Client: The target is a DUF1320 domain-containing protein.

Target sequence: MAEGLFITRKDLVKFTSVNGSVDSDKFLQYIKISQDIHIRNYLGTDLFNKIQDDIEAGTLAGDYLTLVTDYIKPMVIHWAMVEYLPFAAYTIANKGVFKHGSENASNVDKEEVDFLIEKERNIAQYYTDRFIDYMSFNASGKYPEYFSNSNDDVYPDKNANFEGWVL

Starting minibinder: MSEEKKKRRLYLIDKFEKYFEEQVKEMKELLKDYPGDDGEELLKLINEIEKDFKKNFAEMRKEVQ

Consultant: All structures and binding effects here are model predictions, so experiments might show something different.

Client: What does Y34W + F57L do to the binder?

Consultant: Predicted binding is much weaker. Originally, loop residue Y34 rests against target V18, and F57 in helix 2 against target M81. The mutant cannot be placed reliably, so neither change can be singled out. The starting design remains the incumbent.

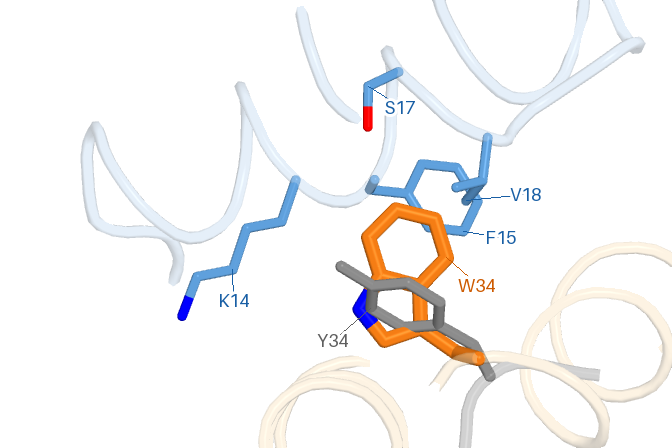
Y34W is overlaid on the starting pose near target F15 and V18, with the old side chain gray, the new one orange and target residues blue. In every panel, a dashed line is a polar contact in that particular model; only those that persist from model to model count as bonds in the text.

Client: What about Q23I + Y34K?

Consultant: It outperforms in silico and becomes the incumbent. In helix 1, I23 gives up glutamine's hydrogen bonds to target Y84 and the D23 backbone but stays against F27, an aromatic neighbor that plausibly suits a hydrocarbon side chain. K34 retains the contact with target V18. Either change could be responsible.

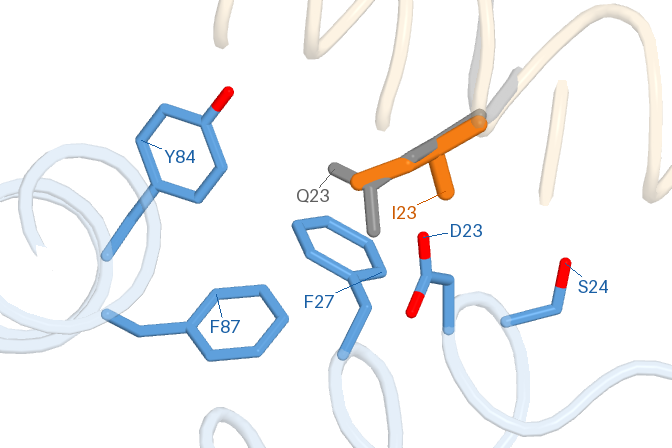
Q23I is shown with target D23, F27 and Y84.

Client: And M60Q?

Consultant: The calculation strongly disfavors it, so M60 stays. This helix 2 methionine nestles against target M81, L85 and L116, whereas glutamine only grazes M81, L85 and E120. A polar amide probably fits poorly beside that greasy patch.

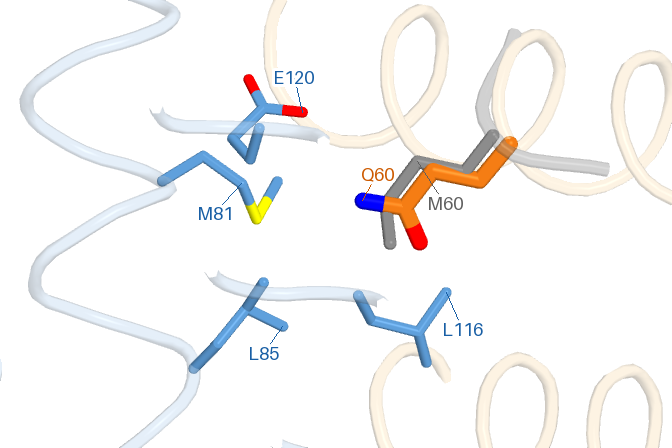
M60Q is shown with target M81, L85, L116 and E120.

Client: How does D52E + M60L + E63A fare?

Consultant: Predicted binding is stronger, and all three helix 2 changes carry forward. The longer E52 keeps target I77 and adds a salt bridge to K73. L60 stays nonpolar but shifts to target K119 and E120, so methionine's particular contacts seem dispensable. A63 loses the salt bridge to target K119. The credit cannot be divided among them.

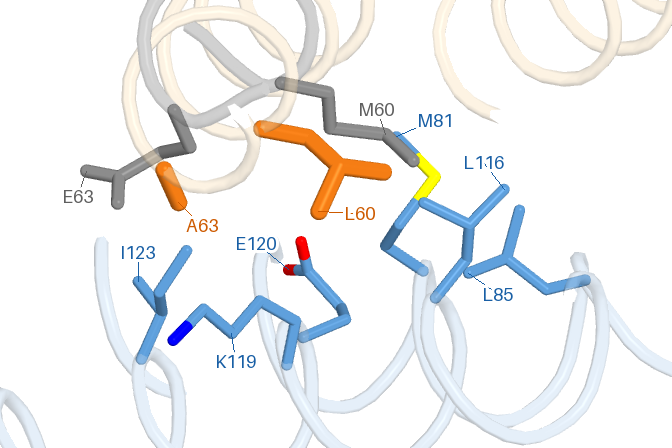
M60L and E63A are shown with target M81, L116, K119, E120 and I123.

Client: What happens with N56L + V64I?

Consultant: This mutant underperforms badly in silico and is dropped. In helix 2, N56 hydrogen-bonds to target H78 and E120; leucine loses those bonds while lying against I77, H78, M81 and E120. I64 touches target F115 just as valine does. Crowding at 56 is possible, though the pair leaves the cause open.

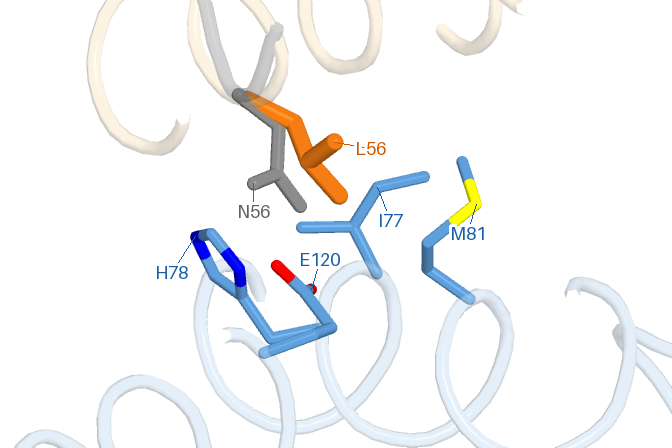
N56L is shown with target I77, H78, M81 and E120.

Client: What about L30K?

Consultant: The prediction is essentially unchanged, and the incumbent stands. L30 in helix 1 touches target G20. Lysine adds hydrogen bonds to the target backbone at F15 and V18, plus a salt bridge to D25. The cost of taking a charge out of water may cancel those gains.

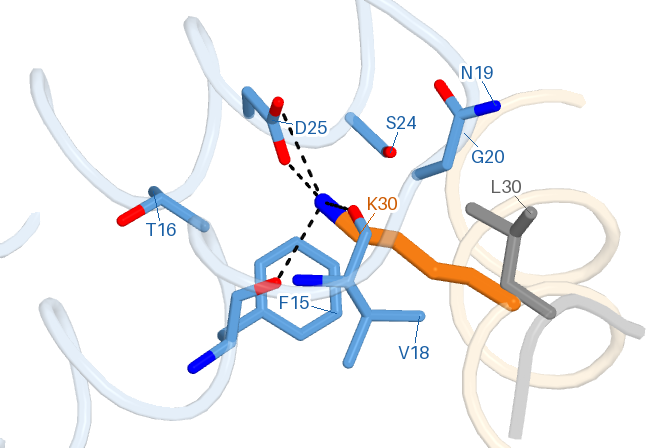
L30K is shown with target F15, V18, G20 and D25.

Client: And F16Y + Y19F?

Consultant: It comes out level in silico and is not kept. Both helix 1 rings still lie against target A88 and I92. Y16 trades target L85 and L116 for V113, while F19 loses the hydrogen bond to target D23. Moving the hydroxyl between these rings appears tolerable.

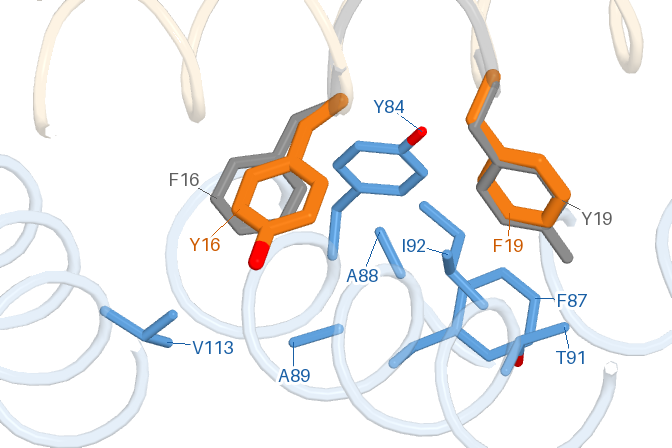
F16Y and Y19F are shown with target Y84, F87, A88 and I92.

Client: How does Y19R + E26I do?

Consultant: The calculation disfavors it, so neither change stays. R19 forms a salt bridge with target D23 but abandons tyrosine's contacts with Y84, F87, A88, T91 and I92. Further along helix 1, I26 cannot make glutamate's hydrogen bonds to target S21 and S24. A charge beside a nonpolar patch, or a hydrocarbon beside serines, might be the mismatch.

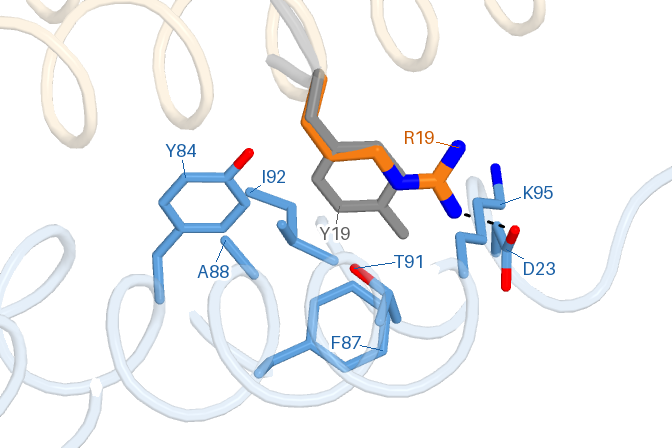
Y19R is shown with target D23, Y84, F87 and I92.

Client: What does K15Q do?

Consultant: Predicted binding is about the same, and K15 stays. This helix 1 lysine leans on target I92, while glutamine only brushes I92 and V97. That contact seems to contribute little.

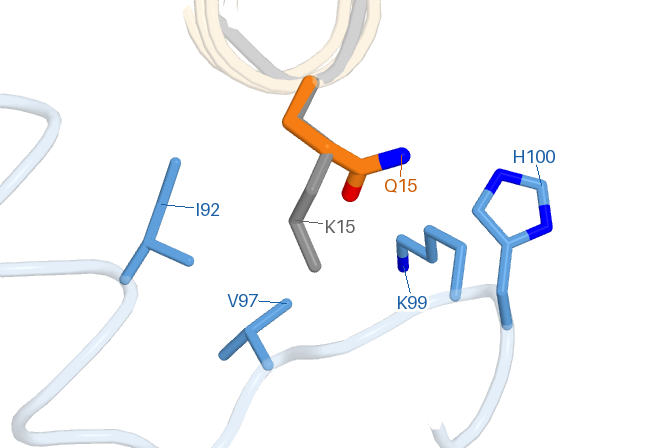
K15Q is shown with target I92 and V97.

Client: And I23W + L45F + N56Q?

Consultant: It falls far behind in silico and is discarded. W23 keeps target F27 and hydrogen-bonds to the S24 backbone. F45, in helix 2, keeps target I7 and exchanges D11 for A2, L5 and L28. Q56 swaps its hydrogen bonds to target H78 and E120 for one to the I77 backbone. All three side chains grow, so added bulk may disturb the fit.

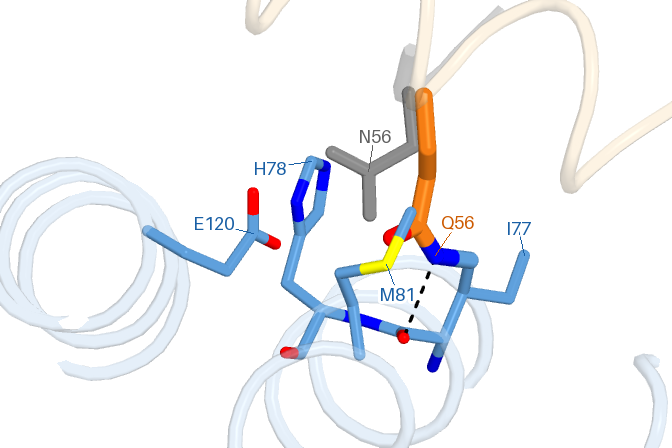
N56Q is shown with target I77, H78, M81 and E120.

Client: What about N56A?

Consultant: The calculation favors it, making this the incumbent. Alanine gives up the hydrogen bonds to target H78 and E120 and touches only M81, while binder E59 now reaches H78. Since the mutants with leucine or glutamine here did poorly, I infer that a small side chain fits best. Alanine also tends to stabilize helices.

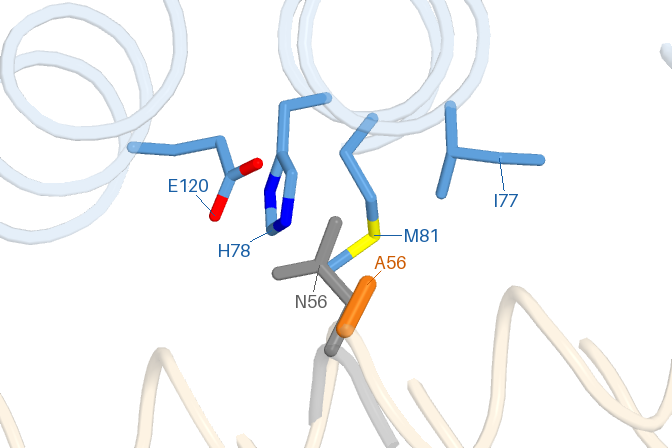
N56A is shown with target I77, H78, M81 and E120.

Client: How does L42W + F53M fare?

Consultant: The calculation shows no clear preference, so the incumbent holds. In helix 2, W42 keeps target F15 but loses K14, and M53 keeps target F27, I77 and M81 but loses A80. Both remain hydrophobic, which may explain the tolerance.

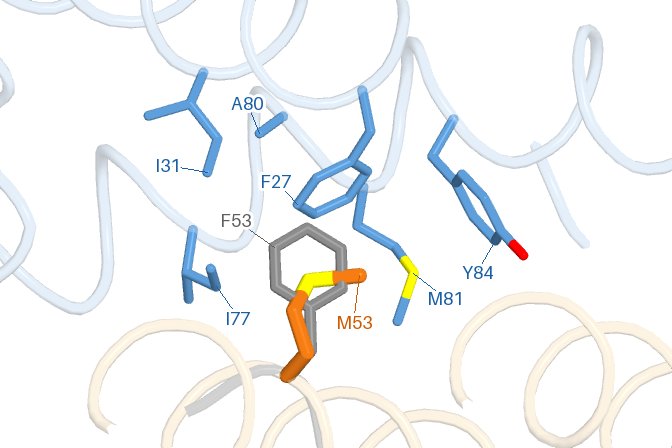
F53M is shown with target F27, I77, A80 and M81.

Client: And I13N + Y19A + E48Q?

Consultant: Predicted binding is far weaker, and the mutant is set aside. In the incumbent, I13 in helix 1 meets target L116, Y19 covers the patch around target F87, and E48 in helix 2 pairs with target K73. The changes remove nonpolar surface and a charge, but without a dependable predicted complex the cause is unresolved.

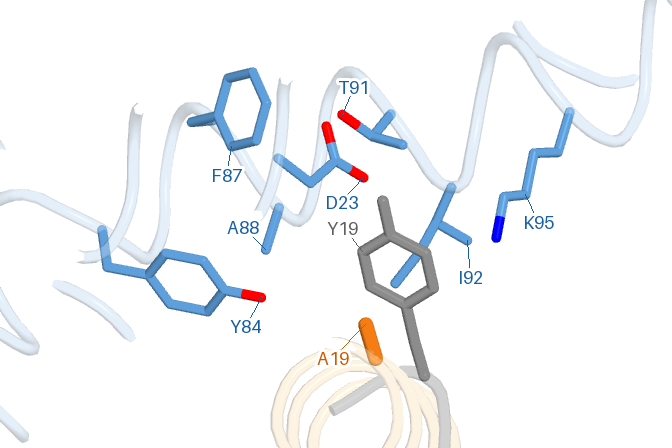
Y19A is shown with target D23, Y84, F87 and I92.

Client: What happens with Y19N + E22W?

Consultant: It roughly ties in silico and is not adopted. N19 replaces tyrosine's broad contacts with a hydrogen bond to target Y84. In helix 1, E22 only skims target K95, and tryptophan finds no lasting partner. The contacts do not explain the tie, but it suggests that losing the ring alone does not account for the poor R19 and A19 mutants.

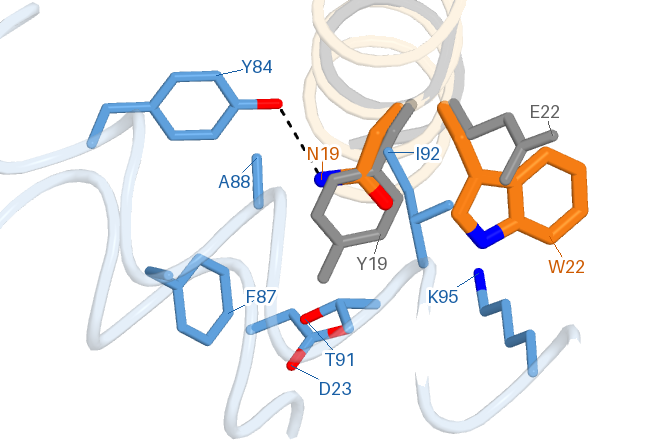
Y19N and E22W are shown with target Y84, F87, I92 and K95.

Client: What about E52I?

Consultant: Predicted binding is weaker, so E52 stays. Glutamate lies against target L5, K73 and I77; isoleucine keeps K73 and I77 but loses L5, as does binder E48. Glutamate's reach, or its negative charge near the lysine, may suit this site better.

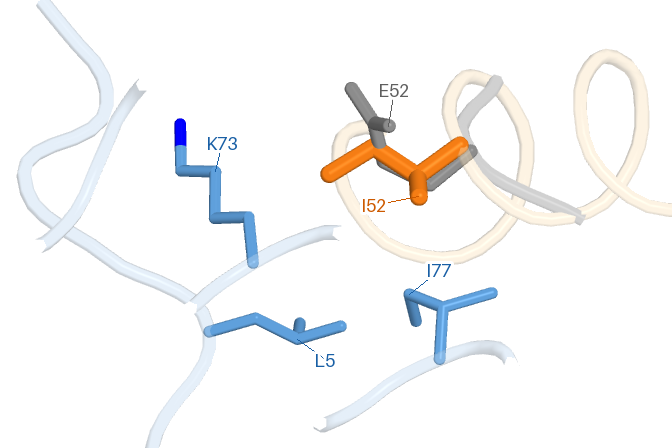
E52I is shown with target L5, K73 and I77.

Client: And L42Y + E48Q + F57D?

Consultant: It is heavily disfavored by the calculation and goes no further. In the incumbent, L42 meets target K14 and F15, E48 pairs with target K73, and F57 sits against target M81 and Y84. Aspartate could be costly on that hydrophobic surface, but the mutant has no trustworthy placement to confirm it.

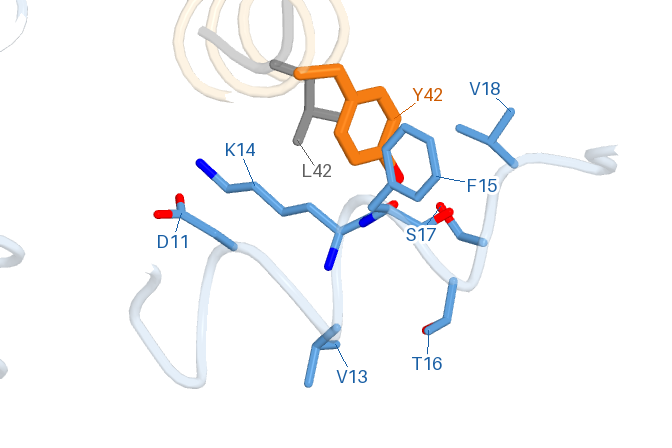
L42Y is overlaid on the incumbent's pose near target K14, F15 and V18.

Client: How does E26S do?

Consultant: Predicted binding hardly moves, and E26 stays. Serine loses the hydrogen bond to target S21 and makes only glancing contact with S24, so that bond appears expendable.

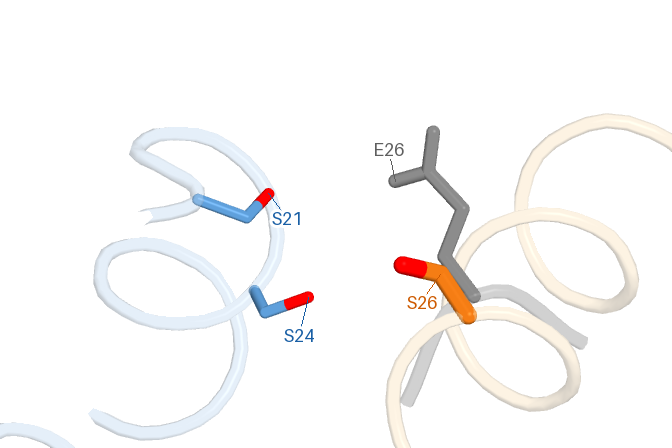
E26S is shown with target S21 and S24.

Client: And L12R + L42M?

Consultant: It underperforms by a wide margin in silico and is not kept. In the incumbent, L12 in helix 1 rests against target E112 and L116, and L42 against target K14 and F15. Arginine might disrupt the nonpolar contact despite the nearby acid, though the mutant's position is too uncertain to tell.

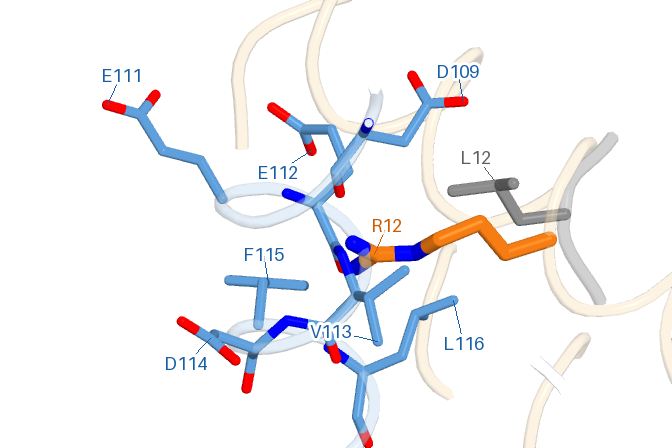
L12R is overlaid on the incumbent's pose near target E112, V113 and L116.

Client: Which design comes out best?

Consultant: The one carrying Q23I + Y34K + D52E + N56A + M60L + E63A. Its predicted binding is far stronger than the start's, with a confidently modelled interface.

Final sequence: MSEEKKKRRLYLIDKFEKYFEEIVKEMKELLKDKPGDDGEELLKLINEIEKEFKKAFAELRKAVQ

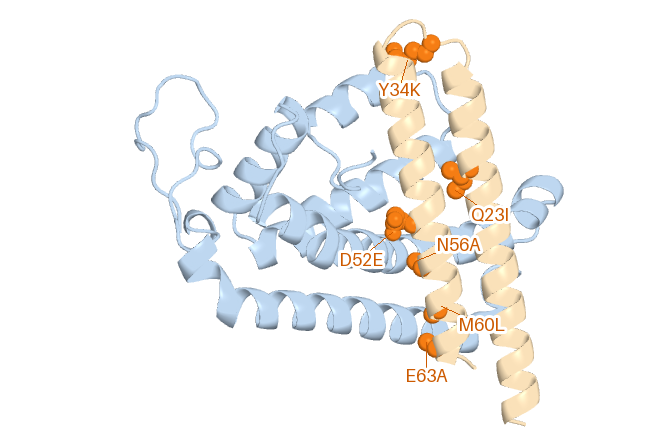
The final complex shows the target in pale blue and the binder in pale orange, with side chains that differ from the start as orange spheres.

Client: What does this target want from a binder?

Consultant: The predictions favor a hydrophobic face across both helices. Binder L12 and I13 cover target L116, F16 meets target L85, A88 and I92, and I23, M27, I49 and F53 surround target F27. Binder F53 and F57 meet target M81, and L42 meets target F15. Around this face, binder R8 and R9 pair with target D109 and E112, D38 and E41 with target K14, and E48 with target K73. Several of these roles rest on modelled contacts alone.

Single changes give the clearest guidance: the calculation prefers alanine at binder position 56, glutamate over isoleucine at 52, and a nonpolar residue over glutamine at 60. Positions 15, 26 and 30 show some latitude. More tentatively, avoid bulk at 56 and charges at 12 or 57, and do not assume that extra hydrogen bonds or salt bridges will strengthen predicted binding.